Side-chain replacements in a minibinder against YdaF

The target is the ribosomal N-acetyltransferase YdaF from Actinomycetota.

Target sequence: MLEPRQLSPGITMRLLRSGDEQAMAAAYVRNREYLSPWEPVRPDEYFTEAGQRADLMRRLAAEKASEGCSFGLFANDALVGRFNVASIVRGPFQSAGLGYWVDGGYAGRGLASAAVQEIVSTAHDQLGLHRIEASTLLHNAGSQRVLAKAGFQQIGMAPKYLHIAGRWQDHNLYQVILHNHL

Starting binder sequence: MTYDEVLDWVRDRGYEILAVFKSRAGNRQYLEIIANKGGRRHKLFFVSDEKGQFSLYKALEVDPADVSRQH

Predicted starting complex, target first:
Amino acid sequence: MLEPRQLSPGITMRLLRSGDEQAMAAAYVRNREYLSPWEPVRPDEYFTEAGQRADLMRRLAAEKASEGCSFGLFANDALVGRFNVASIVRGPFQSAGLGYWVDGGYAGRGLASAAVQEIVSTAHDQLGLHRIEASTLLHNAGSQRVLAKAGFQQIGMAPKYLHIAGRWQDHNLYQVILHNHL
Amino acid sequence: MTYDEVLDWVRDRGYEILAVFKSRAGNRQYLEIIANKGGRRHKLFFVSDEKGQFSLYKALEVDPADVSRQH
């Protein structure tokens, strides 16, 4: 999985790399209104090439430290999805968090499901993770179906779990258990 | 620390505990605590020794977008 892959016709899934900040900025600008109900409030700098370069540099540093892996979906040169395996904790935990989005113009094509399934396989086979966690807003039925198709199971509900769209919102909590080896 | 002492330790440091995940492997126990402090989300990881005494293994602050599913 860490090598680039054709996720579907015309869509490549690969790790983000230096130089992707222009495509990242364009994608966030294009999707700003679409994503805002589902994301933390971001400063205007986040929607610039410089802001995305800063975020990308942090992601690449985390990747070099084996603390995360950040993937993009690409339609030619355009970023149309982002999938972050983050907060990797080794030792007795071997766990990580998963966050993602797909471009509004590419929604409803099964891309999120396909990409999450690839992430689960990569986490098991190449990252050696025991567990991945994810969460969804309570009203996000689409996300819940994507997670279920990839083998995630709901493990609880946390009131006021994350500050999304300007307020603390309840989330359903999910995990998938991969391997049980240390 | 005992389990209850971990919860007190976390609260005493200004965290609001949102969720606790517990697991066991052999004679060791593991805690992942999701908490809020200063408007930011944190994860606190604890591991017990063989006598059931917990100590902090790792603490980190998380970007909500890295643990949340978007539409």
């Amino acid at each position: 999985m860490l090598e680039p892959r054709q996720l579907s016709p015309g869509i490549t899934m690969r790790l983000l790399r230096s130089g992707d900040e222009q495509a990242m900025a364009a994608a966030y600008v294009r999707n700003r209104e679409y994503l805002s109900p589902w994301e933390p409030v971001r400063p205007d700098e986040y929607f610039t090439e410089a802001g995305q370069r800063a975020d990308l540099m942090r992601r690449l540093a985390a990747e070099k430290a084996s603390e995360g892996c950040s993937f993009g979906l690409f339609a030619n040169d355009a970023l149309v999805g982002r999938f972050n395996v983050a907060s990797i904790v080794r030792g007795p935990f071997q766990s990580a968090g998963l966050g993602y989005w797909v471009d509004g113009g590419y929604a409803g094509r099964g891309l999120a499901s396909a990409a999450v399934q690839e992430i689960v396989s990569t986490a098991h086979d190449q990252l050696g993770l025991h567990r991945i966690e994810a969460s969804t807003l309570l009203h996000n039925a689409g996300s819940q179906r994507v997670l279920a198709k990839a083998g995630f199971q709901q493990i609880g509900m946390a009131p006021k779990y994350l500050h999304i769209a300007g307020r603390w919102q309840d989330h359903n909590l999910y995990q998938v258990i991969l391997h049980n080896h240390l | 620390m005992t389990y209850d002492e971990v919860l007190d330790w976390v609260r005493d440091r200004g965290y609001e505990i949102l969720a606790v995940f517990k697991s066991r492997a052999g004679n060791r126990q593991y805690l992942e605590i999701i908490a809020n402090k200063g408007g930011r989300r944190h994860k606190l990881f604890f591991v017990s020794d063989e006598k059931g005494q917990f100590s902090l293994y790792k603490a980190l602050e998380v970007d909500p977008a890295d643990v949340s599913r978007q539409h």

All structures and outcomes here are computed predictions, and none is an experimental measurement.

Does the binder mutant A65Y gain or lose affinity relative to the starting design? It is predicted to gain affinity, and becomes the incumbent, the best design so far. In a binder loop, A65 only grazes the target, whereas tyrosine lies against target E39, P40, V41 and R42 and hydrogen-bonds to the V41 backbone. Binder V67 also gains a backbone hydrogen bond with target Y100. In this setting, the additions seem to outweigh losses elsewhere, such as the contact of binder N36 with target W168.

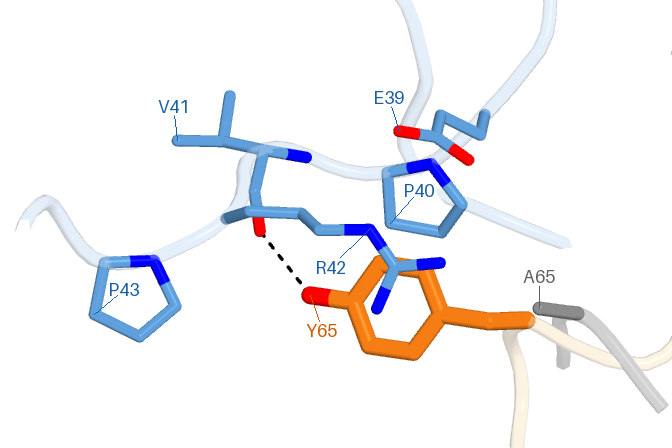
A65Y beside target E39, P40, V41 and R42, with the old side chain gray, the new one orange and target residues blue. These views use one predicted model apiece and draw its polar contacts as dashes; only those that persist from model to model count as bonds in the text.

Is the combination of L31Q, K43T and P64T positive, negative or null for affinity? Strongly negative, by prediction, so the incumbent stays. Beforehand, binder K43 forms a salt bridge with target E133, while L31 brushes target F93 and P64 brushes target P40 and L162. The mutant cannot be placed reliably, so its contacts are unknown. Losing the lysine's charge or the proline's stiffness could hurt, as could a polar residue in the binder's second strand, but these effects cannot be separated.

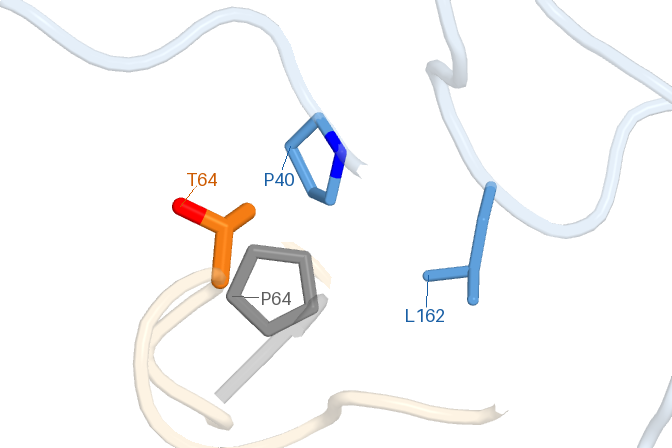
P64T with target P40 and L162.

Would F21L, E32D and Y65A together be a gain or a loss for binding? A predicted loss, and the mutant is set aside. In the incumbent, F21 rests on target I155 and L173, E32 pairs with target R131, and Y65 covers the target stretch from E39 to R42. No dependable arrangement emerges for the mutant. Each replacement shortens a contacting side chain, which may leave the interface underfilled, but none can be blamed individually.

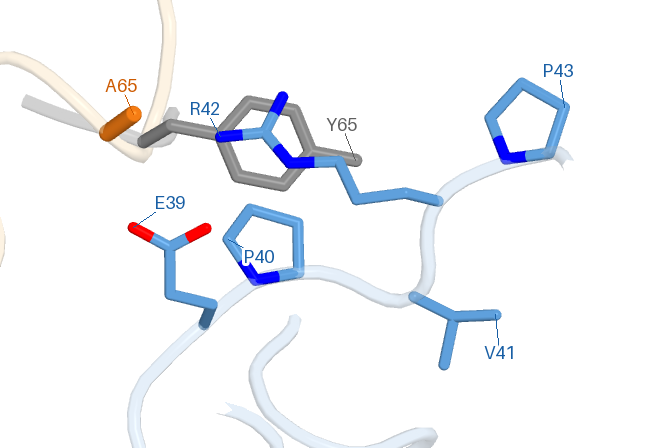
Y65A with target residues E39 through P43.

Does Y30L raise or lower affinity relative to the incumbent? It raises predicted affinity and is carried forward. On the binder's second strand, tyrosine and leucine both sit against target P92 and F93, and binder Y57 now regains a contact with target V89. A compact aliphatic side chain may fit this nonpolar patch more comfortably, although the unchanged partners do little to explain the gain.

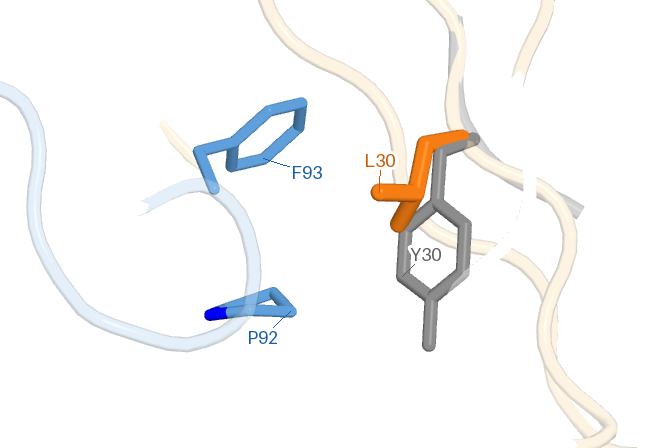
Y30L with target P92 and F93.

How do F21L, I34S and R41F rate together: positive, negative or null? Positive for modelled affinity, making this mutant the incumbent. On the binder's first strand, L21 keeps the phenylalanine's contact with target I155 but gives up L173. On the second, S34 touches target Y161 as isoleucine does and adds a hydrogen bond to it. On the third, F41 loses the arginine's hydrogen bond to the target Y161 backbone but lies against both Y161 and L162.

Binder N36 also recovers target W168, and binder D63 gains a salt bridge with target R42. A small hydroxyl group and an aromatic ring plausibly complement the target's tyrosine, though this mutant does not isolate either.

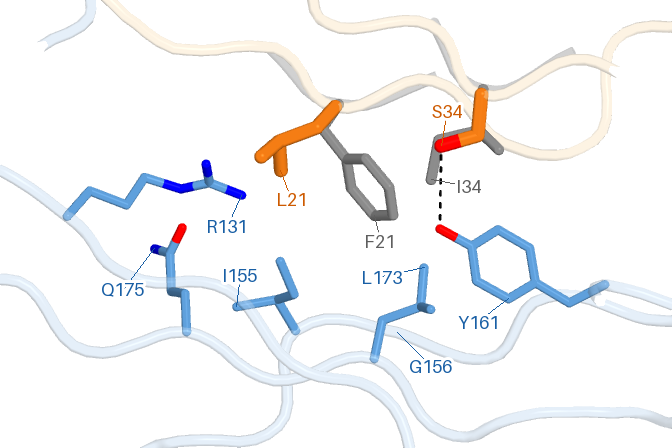
F21L and I34S with target residues including I155, Y161 and L173.

Would R69G be a gain or a loss for binding to the target? A computed gain, and the glycine is kept. In the strand near the binder's C terminus, R69 leans on target Y100 and W101 and hydrogen-bonds to the Y100 backbone. Glycine gives up those contacts, retains backbone hydrogen bonds with target S135 and N140, and adds one to S143. Neighboring binder S68 gains backbone pairing with target L98 and Y100. Removing the side chain probably lets this stretch of main chain settle more closely against the target.

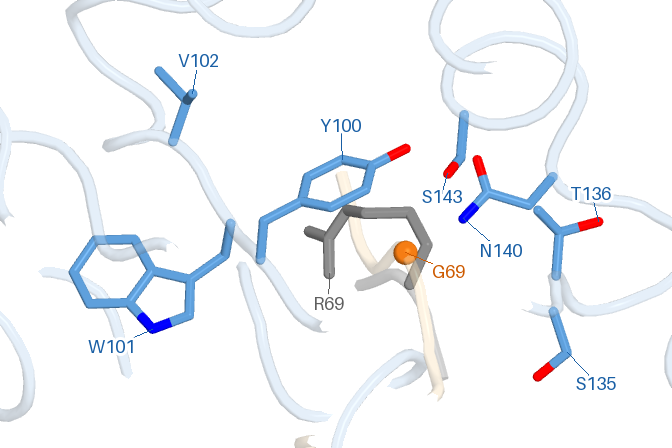
R69G with target residues including Y100, W101, S135, N140 and S143.

Does a mutant carrying E32L, Y65A and H71Q gain or lose affinity? It is expected to gain, and takes over as the incumbent. Binder E32 forms a salt bridge with target R131 but also sits near the like charge of target E133. Leucine trades both for packing against target F93 and R131, while binder L21 reaches target E133 and binder S23 hydrogen-bonds to target R131.

Binder Y65, which by now has shifted toward target R82, N84 and G99 through W101, gives way to an alanine resting on target P40. At the binder's tip, H71 contacts target Y34 and W38 and pairs with the V102 backbone, whereas Q71 makes only glancing contacts. Relief of charge repulsion may contribute, but the gain belongs to the whole set.

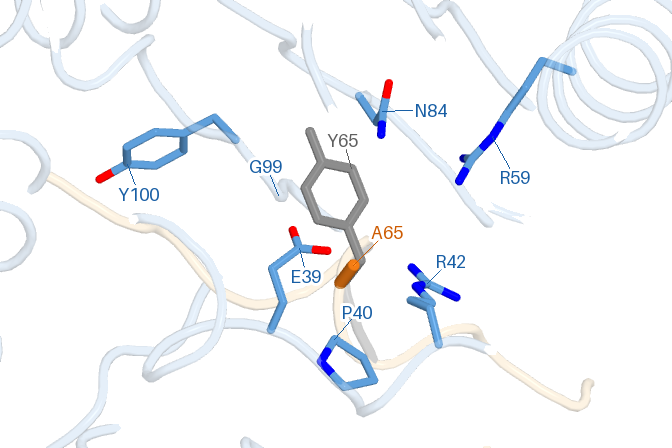
Y65A with target residues including P40, N84, G99 and Y100.

Is L60M positive, negative or null for affinity? Most likely null, as the prediction hardly moves, and the incumbent keeps L60. On the binder's fourth strand, either side chain lies against target S87. The two are similar in size and both nonpolar, so methionine apparently offers nothing new.

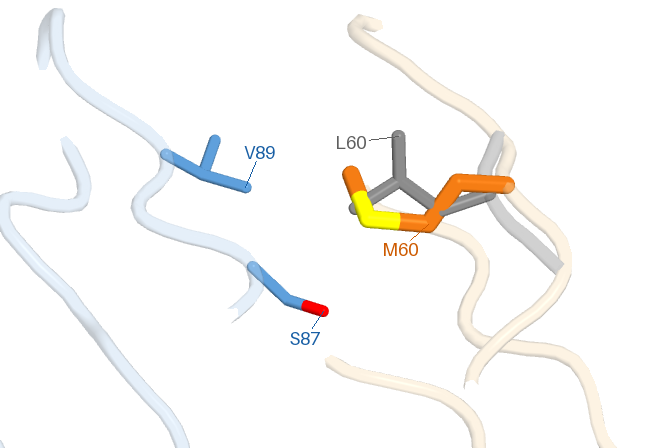
L60M with target S87 and V89.

Would V62T, P64W and Q70L amount to a gain or a loss? A large predicted loss of binding, so none is retained. Binder position 62 stays at the fringe near target S87. W64 keeps the proline's partners, target P40 and L162, and adds W168. L70 still meets target W38 and W101 but lacks the glutamine's hydrogen bond to the W38 backbone, and binder D63 loses its salt bridge with target R59. The missing polar bonds, or a loop distorted by tryptophan, may cost more than the added nonpolar contact returns.

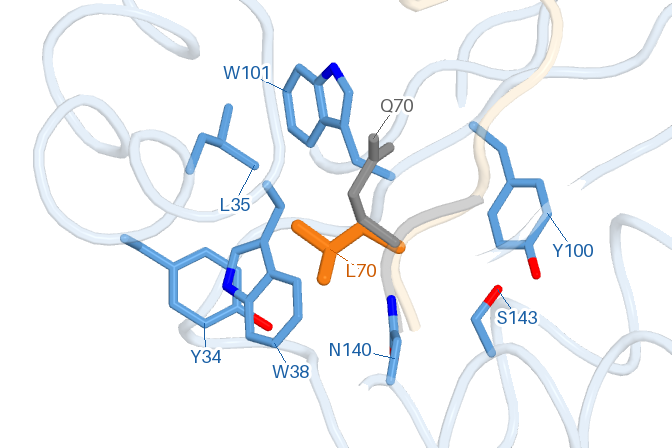
Q70L with target residues including W38, Y100 and W101.

Does affinity rise or fall with D4E, L32D and Q71H? Neither, according to the prediction, and the incumbent stands. Position 4, in the binder's helix, has no lasting target contact in either form. D32 swaps leucine's packing for a salt bridge with target R131 and an unfavorable closeness to E133, and binder S23 loses its hydrogen bond to R131. H71 recovers target Y34 and backbone pairing with V102. These effects may cancel, or each may simply be small.

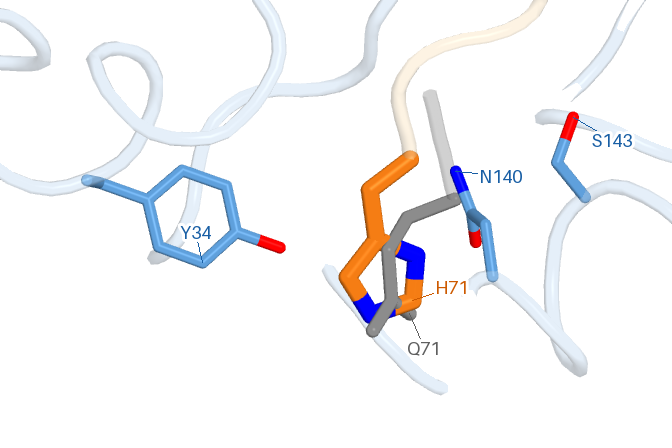
Q71H with target Y34, N140 and S143.

Should V67M be rated positive, negative or null? Null for computed affinity, so the valine stays. Both versions of this binder loop residue hydrogen-bond to target S135 through their backbone. The side-chain contact moves from target L162 to G97 and E133, which looks like an even exchange on top of an unchanged main-chain anchor.

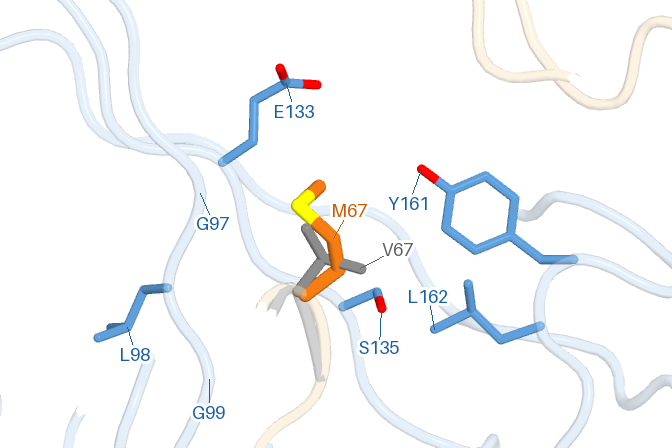
V67M with target residues including G97, E133, S135 and L162.

Would R28K be a gain or a loss for binding? Neither one is predicted, and R28 remains. The arginine, on the binder's second strand, touches target P92, while lysine keeps the charge but finds no stable partner. That contact therefore seems to contribute little.

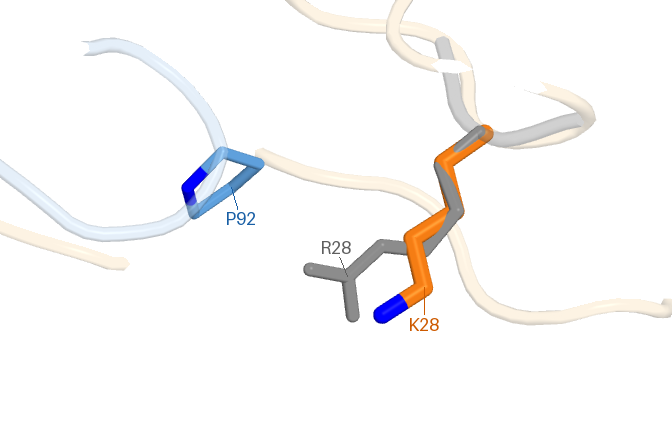
R28K with target P92.

Does the mutant with V62R, D66M and S68A gain or lose affinity? It loses a great deal of predicted affinity and is dropped. In the binder's loop, D66 forms a salt bridge with target R59, hydrogen-bonds to N84, touches A86 and pairs with the backbone of L98 and G99. M66 does none of this and lies instead by target E39, P40, L162 and I164. Binder D63 also exchanges its salt bridge with target R42 for one with R58.

Binder R62 presses more fully on target S87 than valine does, and A68 keeps the serine's backbone bond with target Y100 while adding W38 and E39. Loss of the aspartate's polar network is the likeliest cause, though it is not tested alone.

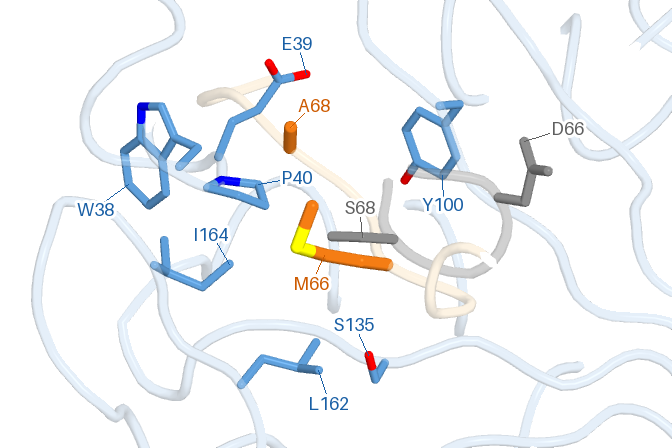
D66M and S68A, with the old binder laid onto the new pose, beside target residues including W38, E39, P40, Y100 and L162.

Is S34L positive, negative or null for affinity? Sharply negative in the prediction, so the serine stays. Leucine still touches target Y161 but cannot hydrogen-bond to it. Nearby, binder L21 loses target E133, and binder L32 loses target F93 and R131. This suggests that the extra bulk disturbs the seating of the binder's sheet, consistent with the earlier gain when serine replaces isoleucine alongside other changes.

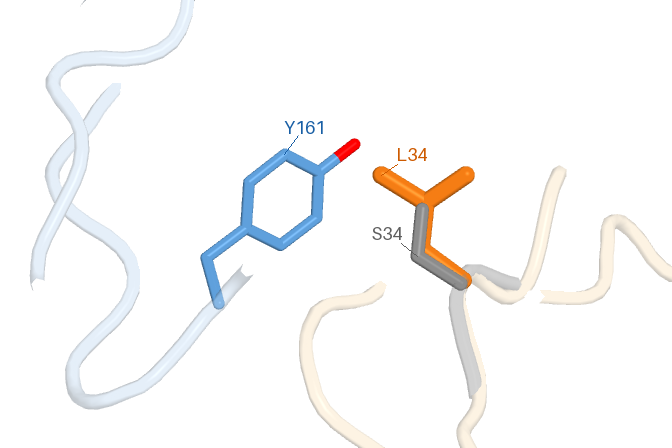
S34L with target Y161.

Would K43Y, D63E and A65L be a gain or a loss for binding? A large modelled loss, leaving the incumbent in place. On the binder's third strand, Y43 touches and hydrogen-bonds to target E133 but cannot reproduce lysine's salt bridge. E63 keeps its charge yet loses the aspartate's salt bridges with target R42 and R59. L65 exchanges alanine's contact with target P40 for a scatter of faint ones. Lost charge pairing is a reasonable explanation, although the share of each replacement is unknown.

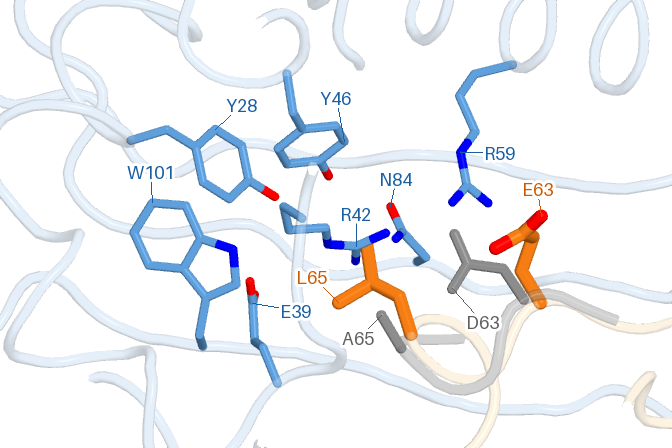
A65L and D63E with target residues including E39, R42, R59 and N84.

The best design overall is the incumbent formed by E32L, Y65A and H71Q, and its predicted binding is far better than the start's, with a confidently modelled interface. It differs from the start by F21L, Y30L, E32L, I34S, R41F, R69G and H71Q, with position 65 back at alanine.

Final binder sequence: MTYDEVLDWVRDRGYEILAVLKSRAGNRQLLLISANKGGRFHKLFFVSDEKGQFSLYKALEVDPADVSGQQ

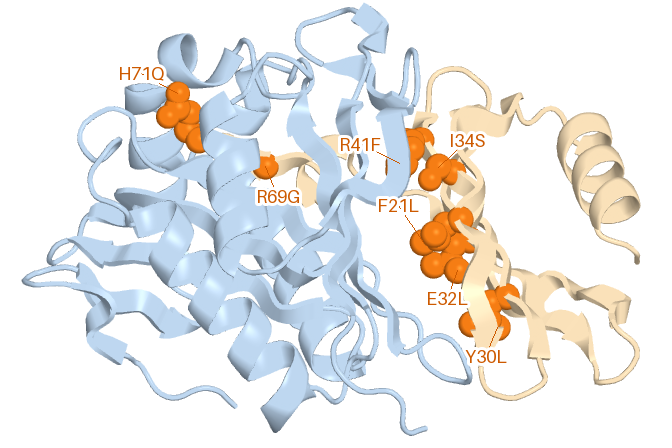
The whole final complex, with the target pale blue, the binder pale orange and side chains that differ from the start as orange spheres.

The predictions favor a binder whose sheet presents a largely nonpolar face, with L30, L32, F45, V47 and Y57 covering the target patch around V89, P92 and F93, although aspartate at binder position 32 is tolerated in one combination. Around target Y161 they favor a small hydrogen-bonding residue at binder position 34, accompanied by nonpolar L18 and F41. They also favor keeping binder K43 opposite target E133, and binder D63 and D66 by target R42 and R59. Every mutant that alters these charged binder residues fares far worse, though always with other replacements present.

Along the binder's tail, the predictions favor backbone hydrogen bonds to target L98 through Y100 and S135, with glycine at binder position 69 and, less certainly, proline at 64 and glutamine at 70. Binder positions 28, 60 and 67 accept the similar side chains tried, and both alanine and tyrosine at 65 appear in improved mutants. The changes to avoid are leucine at binder position 34 and combinations that trade the polar anchors of the loop and tail for bulky nonpolar side chains.